The target is a putative L-proline 4-hydroxylase from Cyclobacteriaceae.

Target sequence: MLNKDQIDAYQEQGYLHLTSWLQGDALVQIKEAIEKIEKLDGPEFFREKNSQKIRTVFAPEKFDASILELLEKSSLPILISQLLNTEFYLFQSKLNTKSSLESGVWSWHQDFKFWKEDGMIAPNALTVAILLSDVEVANGPVLAIPSSHKEGEVESYLNNPDGVHDENLKYMITQSTLAKMVKKHSPIIPFTGKAGDVHIFHCNLLHSSYQNMGVEDRKLLMFTFNPTDNIKEVTEPRPDYMVKRNRTALNPN

Starting nanobody, numbered sequentially along the chain: QVQLQESGGGLVQAGGSLRLSCTTSGFTLSGFTMSWFRQAPGEEREFVGAIIGRGGFTNYADSVKGRFTISRDNAKNTFYLQMNSLKTEDTAVYYCAALPLGKTYGSSPDTWDYWGQGTQVTVSS

Folding the sequences together gives this model.
């Protein structure tokens, strides 16, 4: 269970870092499952334009049941239950890969801005990012502005109506808005760590990531959880592998 | 006003079973996360377990896993702790507590908004 200091830290800064959460045989098994998935193809697979290397695989658990079993049998459902304190379901899952020397940039954004269009009612979701590789400053870590989740939705502009899976996002943050947020809040910090570490972050936390200038690939296995009553139907839903509509509460055992 | 009242405490022999009840009033039970805590003499209040929302998710302290079961009856506004295979170490005053959904909960008593008055459980060897 999260202790009071961790709970207070999440509420204040909008993220948590859990060191060595996944270890030993469990970490090996997940890494092996991901390596097999990376050899597949299909509509769930989004690739870098030039290199054709994987950028994102949505719903990786469709291809290997051990991924969701690990999540369900671990301590994560208990930790998520503490942070959300309501019935919750898996809203989205993805593998984000940033190959060595690949650009792989994700521009500054808040996730809720996009998920609102998918029918998310309030910014009450959170994301769990499991590091499947060591992530140092050179490896294009996620960057975040601590406490920025408290600002609600910050000013953004419509950039690219179809942009979701590359650096040219549908909604983008201006440099002046970014500068205001950095000046008002703590400095930008990188989500670094060792393979098996976990970062948990609020859906309104301002975040991004820059290119991978390191020699190792950066691999993040990401799960987003939403309260079961925090979703409405939309007229033109995205594919089920991008936004899950099965509201079955996560199995605690 | 919000009220919580425990009942069902008493003396029981080690290896025995006991069922505690927490009757609630002044709120709709399905809008709250409910928990059990216990306090042995000279100790801090210790988290025993919680049941979230409409009863889909339960969370137990390691010391009671597999022996204790939390359940709820929304129609009766009643919340239960079934204690099996009781040990002398389970001797304590047991409290029910409540927290509105959407607030972060934890094992610290400070994270819970409403408390019952407690019921004594004594496990004899």

All structures and effects on binding described here are computed predictions, not measurements.

The first mutant combines F57D and Y105G. In the starting binder, Phe57 of CDR2 lies against target Pro77, Ile78, Ser81, Phe88 and Pro252, while Tyr105 of CDR3 hydrogen-bonds to target Ser81 and Gln82 and touches Asn85. The mutant is predicted to bind far less strongly than the start, which remains the incumbent. No reliable complex emerges, plausibly because two aromatic contact surfaces disappear together.

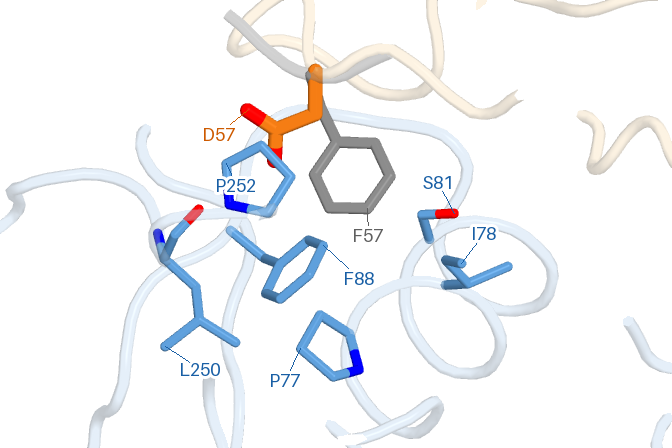
F57D overlaid on the earlier pose, with the old side chain gray, the new one orange and target residues, including Pro77, Ile78 and Phe88, blue. The close-ups each come from a single predicted structure, whose polar contacts are dashed; the text follows the consensus of the predictions, so the two can differ.

I52M and Y105T replace the same tyrosine and binder Ile52, which rests on target Asn85 and Thr86. Set against the incumbent, modelled binding is far inferior. The mutant cannot be placed with confidence; threonine probably lacks the ring's reach, although methionine may also contribute.

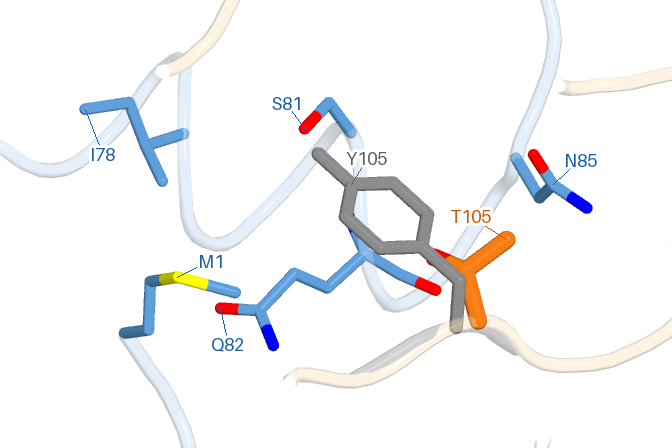
Y105T overlaid on the earlier pose, near target Ser81, Gln82 and Asn85.

S107G removes a CDR3 side chain at a position that only grazes target Met1. Predicted binding goes up, and this mutant becomes the incumbent. Gly107 merely brushes target Met1 and Leu2, so contacts do not explain the gain; glycine may let the loop settle more comfortably.

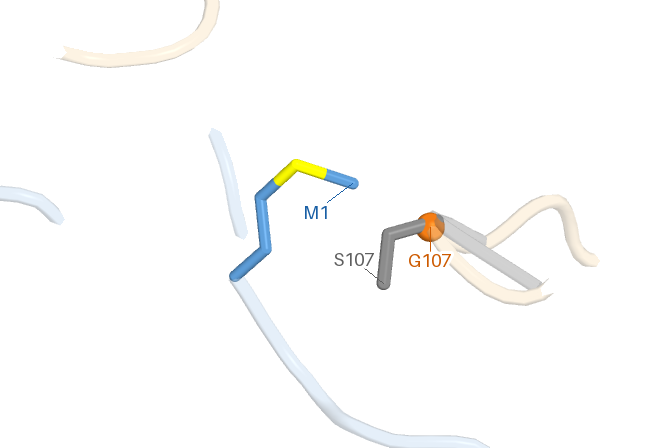
S107G beside target Met1.

I52L is next paired with K103L. Binder Ile52 now touches target Ser81, Asn85 and Thr86, and the backbone of binder Lys103 hydrogen-bonds to Asn85. Computed binding deteriorates sharply, and no dependable pose remains. Altered branching at 52 or lost charge at 103 could disturb the fit around Asn85.

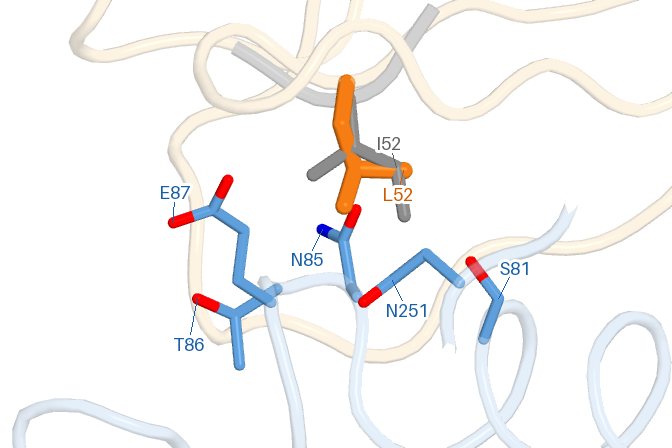
I52L near target Ser81, Asn85 and Thr86.

F57T replaces the binder ring that, in the incumbent, contacts target Ser81, Phe88, Asn251 and Pro252. It produces much looser predicted binding. The complex becomes uncertain, suggesting that a small polar side chain cannot cover this largely nonpolar patch.

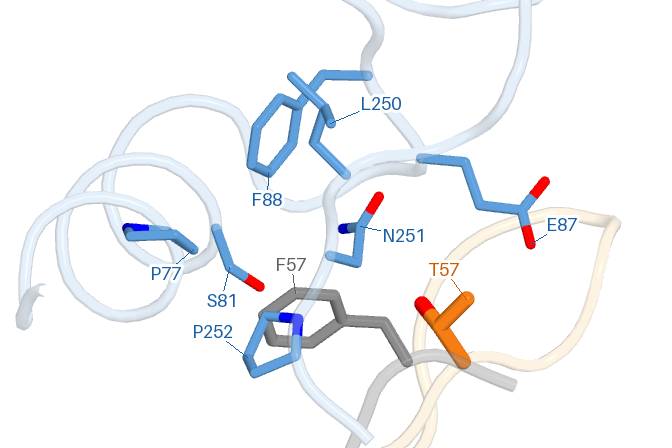
F57T among target Ser81, Phe88, Asn251 and Pro252.

P100S alters a CDR3 residue whose backbone hydrogen-bonds to target Asn85. The mutant roughly matches the incumbent in predicted binding and is not retained. Ser100 keeps the bond, which apparently does not require the proline ring.

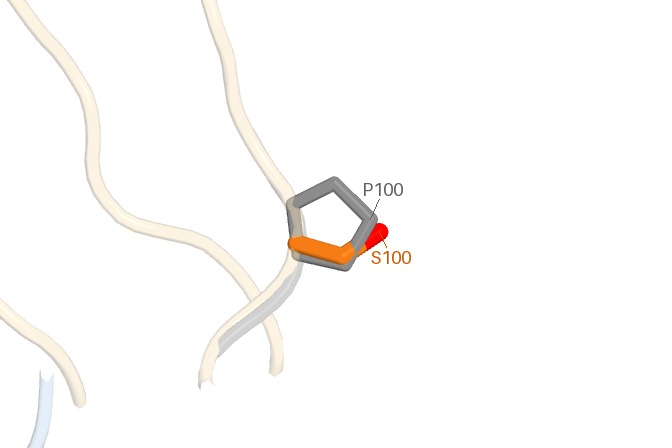
P100S, with no target residue close enough to be drawn.

I52T and Y105S place small hydroxyl side chains at two binder positions that together contact target Ser81, Gln82, Asn85 and Thr86. The mutant is expected to bind far less strongly than the incumbent. It has no well-defined pose, and lost packing at either position is a likely cause.

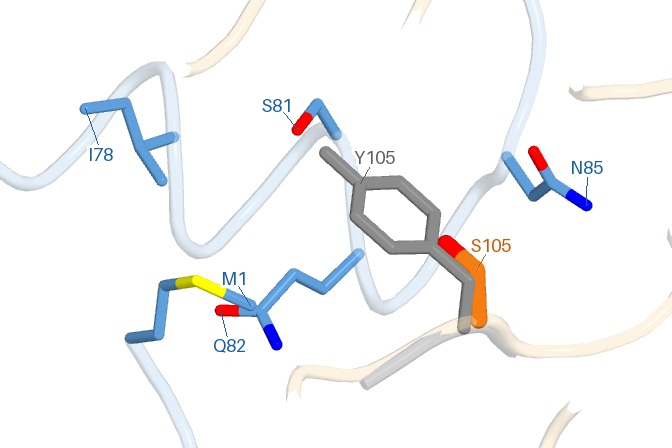
Y105S overlaid on the earlier pose, near target Ser81, Gln82 and Asn85.

G55A and T58S both fall in CDR2, where Gly55 lightly touches target Glu87 and Thr58 hydrogen-bonds to target Asn253. Predicted binding proves far inferior to the incumbent's, and new contacts cannot be assigned. Alanine may strain a turn, or serine may support the local backbone less well.

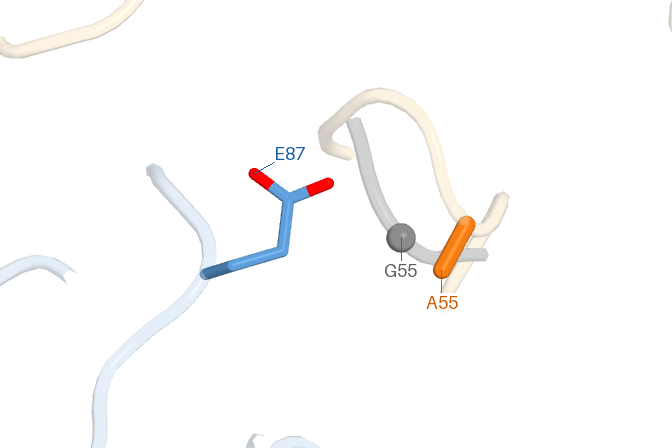
G55A beside target Glu87.

D110Y replaces a CDR3 aspartate lying against target Lys4. Modelled binding drops steeply, leaving no trustworthy complex. A bulky neutral ring presumably forfeits the attraction between carboxylate and lysine.

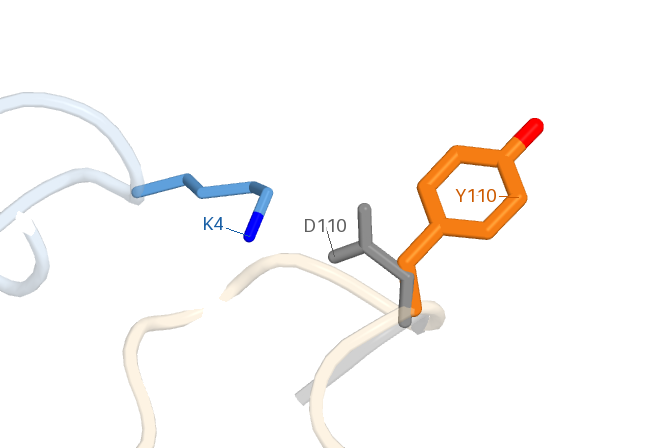
D110Y overlaid on the earlier pose, beside target Lys4.

T104V exchanges a hydroxyl for a methyl group in CDR3. Thr104 contacts target Ile7 and Leu83 and hydrogen-bonds to Gln11 and the Leu83 backbone. Predicted binding improves, and the mutation joins S107G in the incumbent. Val104 touches all three residues without those bonds, suggesting that nonpolar fit matters more here.

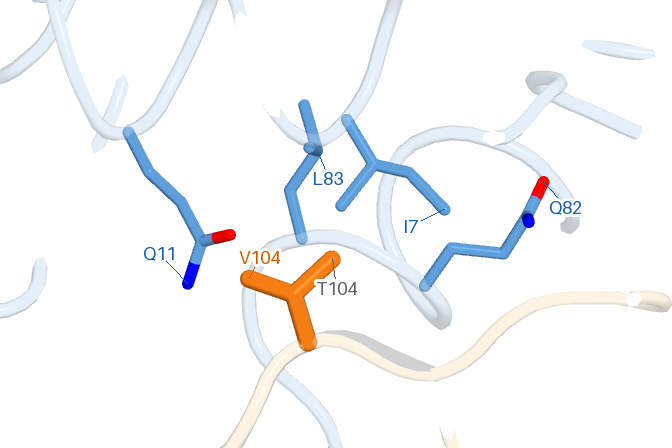
T104V among target Ile7, Gln11, Gln82 and Leu83.

T58A shortens binder Thr58, which has no persistent target contact in this incumbent. The result is much looser computed binding, with no reliable placement. Contacts offer no explanation; the side chain may help hold the segment carrying binder Phe57 in shape.

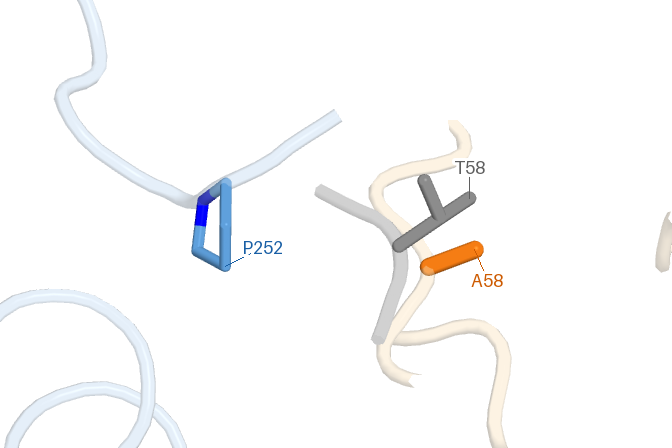
T58A near target Pro252.

F57K puts a flexible, charged chain in place of the binder ring covering target Pro77, Ile78, Ser81, Phe88 and Pro252. The mutant is predicted to fall far short of the incumbent. Its pose is unresolved, consistent with a patch that prefers a broad hydrophobic partner.

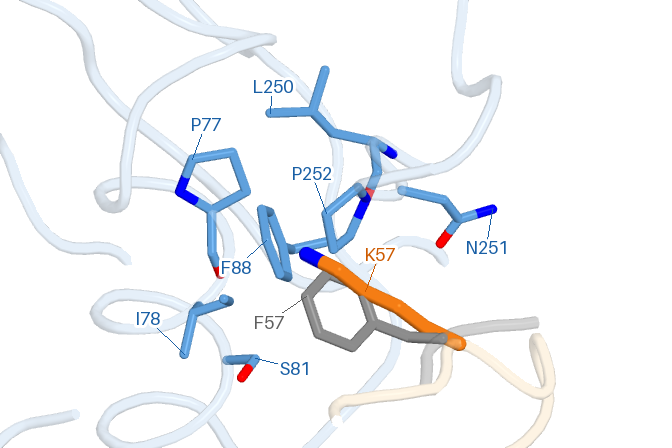
F57K overlaid on the earlier pose, among target Pro77, Ile78, Phe88 and Pro252.

T33V changes a CDR1 threonine that hydrogen-bonds to target Asn85. The mutant is modelled as binding far less strongly than the incumbent, and no credible complex forms. Because valine is nearly the same shape, the missing hydroxyl is the likely cause.

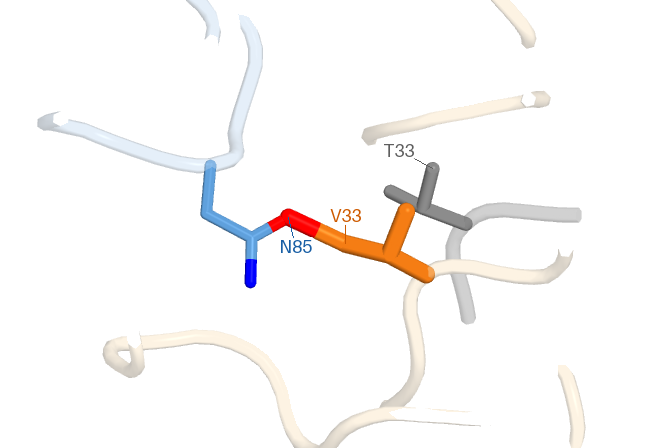
T33V beside target Asn85.

T58K and V104P are made together. Binder Thr58 lacks a steady partner, whereas Val104 sits against target Ile7, Gln11 and Leu83. Predicted binding is superior, and both mutations enter the incumbent. Lys58 makes no lasting contact, and Pro104 keeps valine's partners. Proline may stiffen CDR3 in a suitable shape, but this comparison cannot apportion the gain.

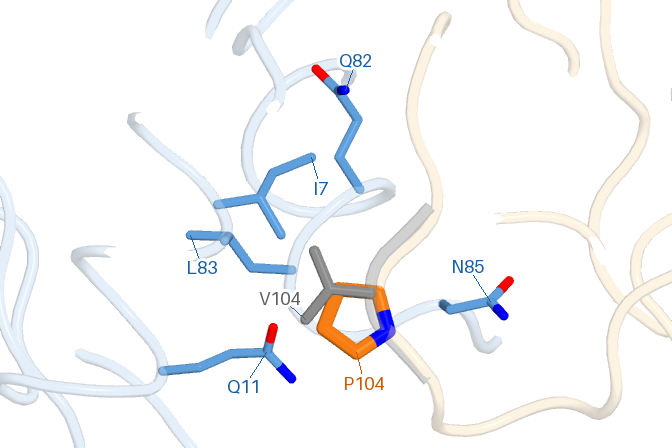
V104P among target Ile7, Gln11 and Leu83.

P104T restores the starting threonine in place of the binder proline touching target Ile7, Gln11 and Leu83, while keeping Lys58. Expected binding goes down sharply. Thr104 still contacts Ile7 and Leu83 and hydrogen-bonds to Gln11, but that bond apparently cannot replace proline's nonpolar surface or rigidity.

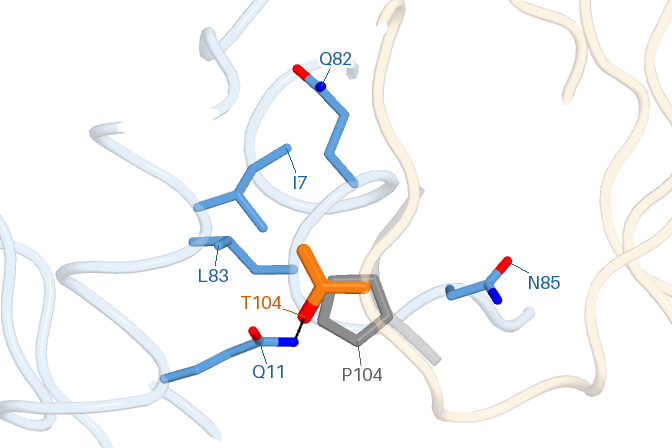
P104T among target Ile7, Gln11 and Leu83.

K58T and P100H change binder Lys58, which has no stable target contact, and Pro100, whose backbone bonds to target Asn85. Predicted binding holds about steady, so the incumbent stays. Thr58 hydrogen-bonds to target Asn253, and His100 preserves the backbone bond. Unless the effects cancel, both mutations are near neutral, pointing to Pro104 as the source of the earlier paired gain.

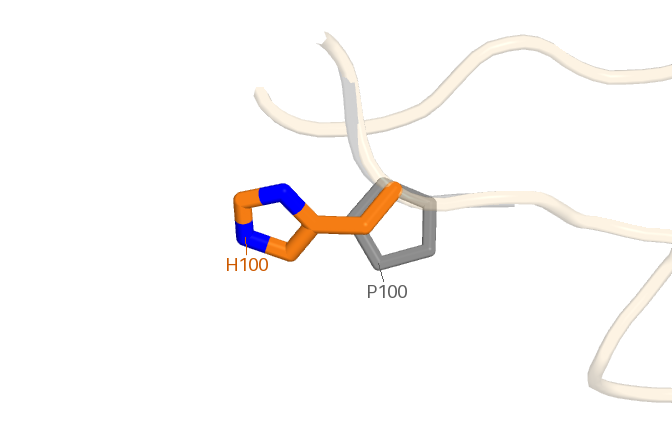
P100H, with no target residue near enough to be shown.

The best design carries T58K, T104P and S107G. It is predicted to bind far better than the start, through a confidently modelled interface.

Final sequence: QVQLQESGGGLVQAGGSLRLSCTTSGFTLSGFTMSWFRQAPGEEREFVGAIIGRGGFKNYADSVKGRFTISRDNAKNTFYLQMNSLKTEDTAVYYCAALPLGKPYGGSPDTWDYWGQGTQVTVSS

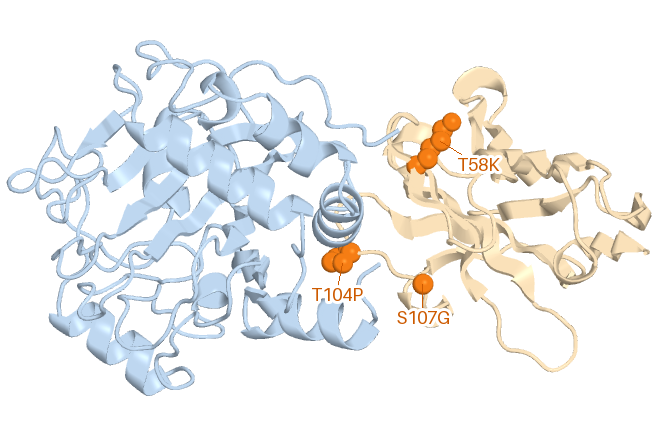
The final complex, with the target pale blue, the binder pale orange and side chains that differ from the start as orange spheres.

The predictions favor a binder that surrounds target Asn85 with hydrogen bonds, from the Thr33 hydroxyl and the backbone at binder positions 100, 102 and 103. They also favor two binder aromatics: Phe57 on the patch around target Pro77, Ile78, Phe88 and Pro252, and probably Tyr105 against target Ser81 and Gln82. Tyr105 and binder Ile52, beside target Thr86, seem worth keeping, though both are changed only in double mutants. At binder position 104, facing target Ile7, Gln11 and Leu83, nonpolar side chains are preferred to threonine, with proline apparently best. Glycine suits binder position 107, and aspartate suits 110, next to target Lys4.

Binder position 100 appears tolerant, and 58 accepts threonine or lysine. The predictions argue against small polar or charged residues at 57, valine at 33, alanine at 58, tyrosine at 110 and, less certainly, small residues at 105.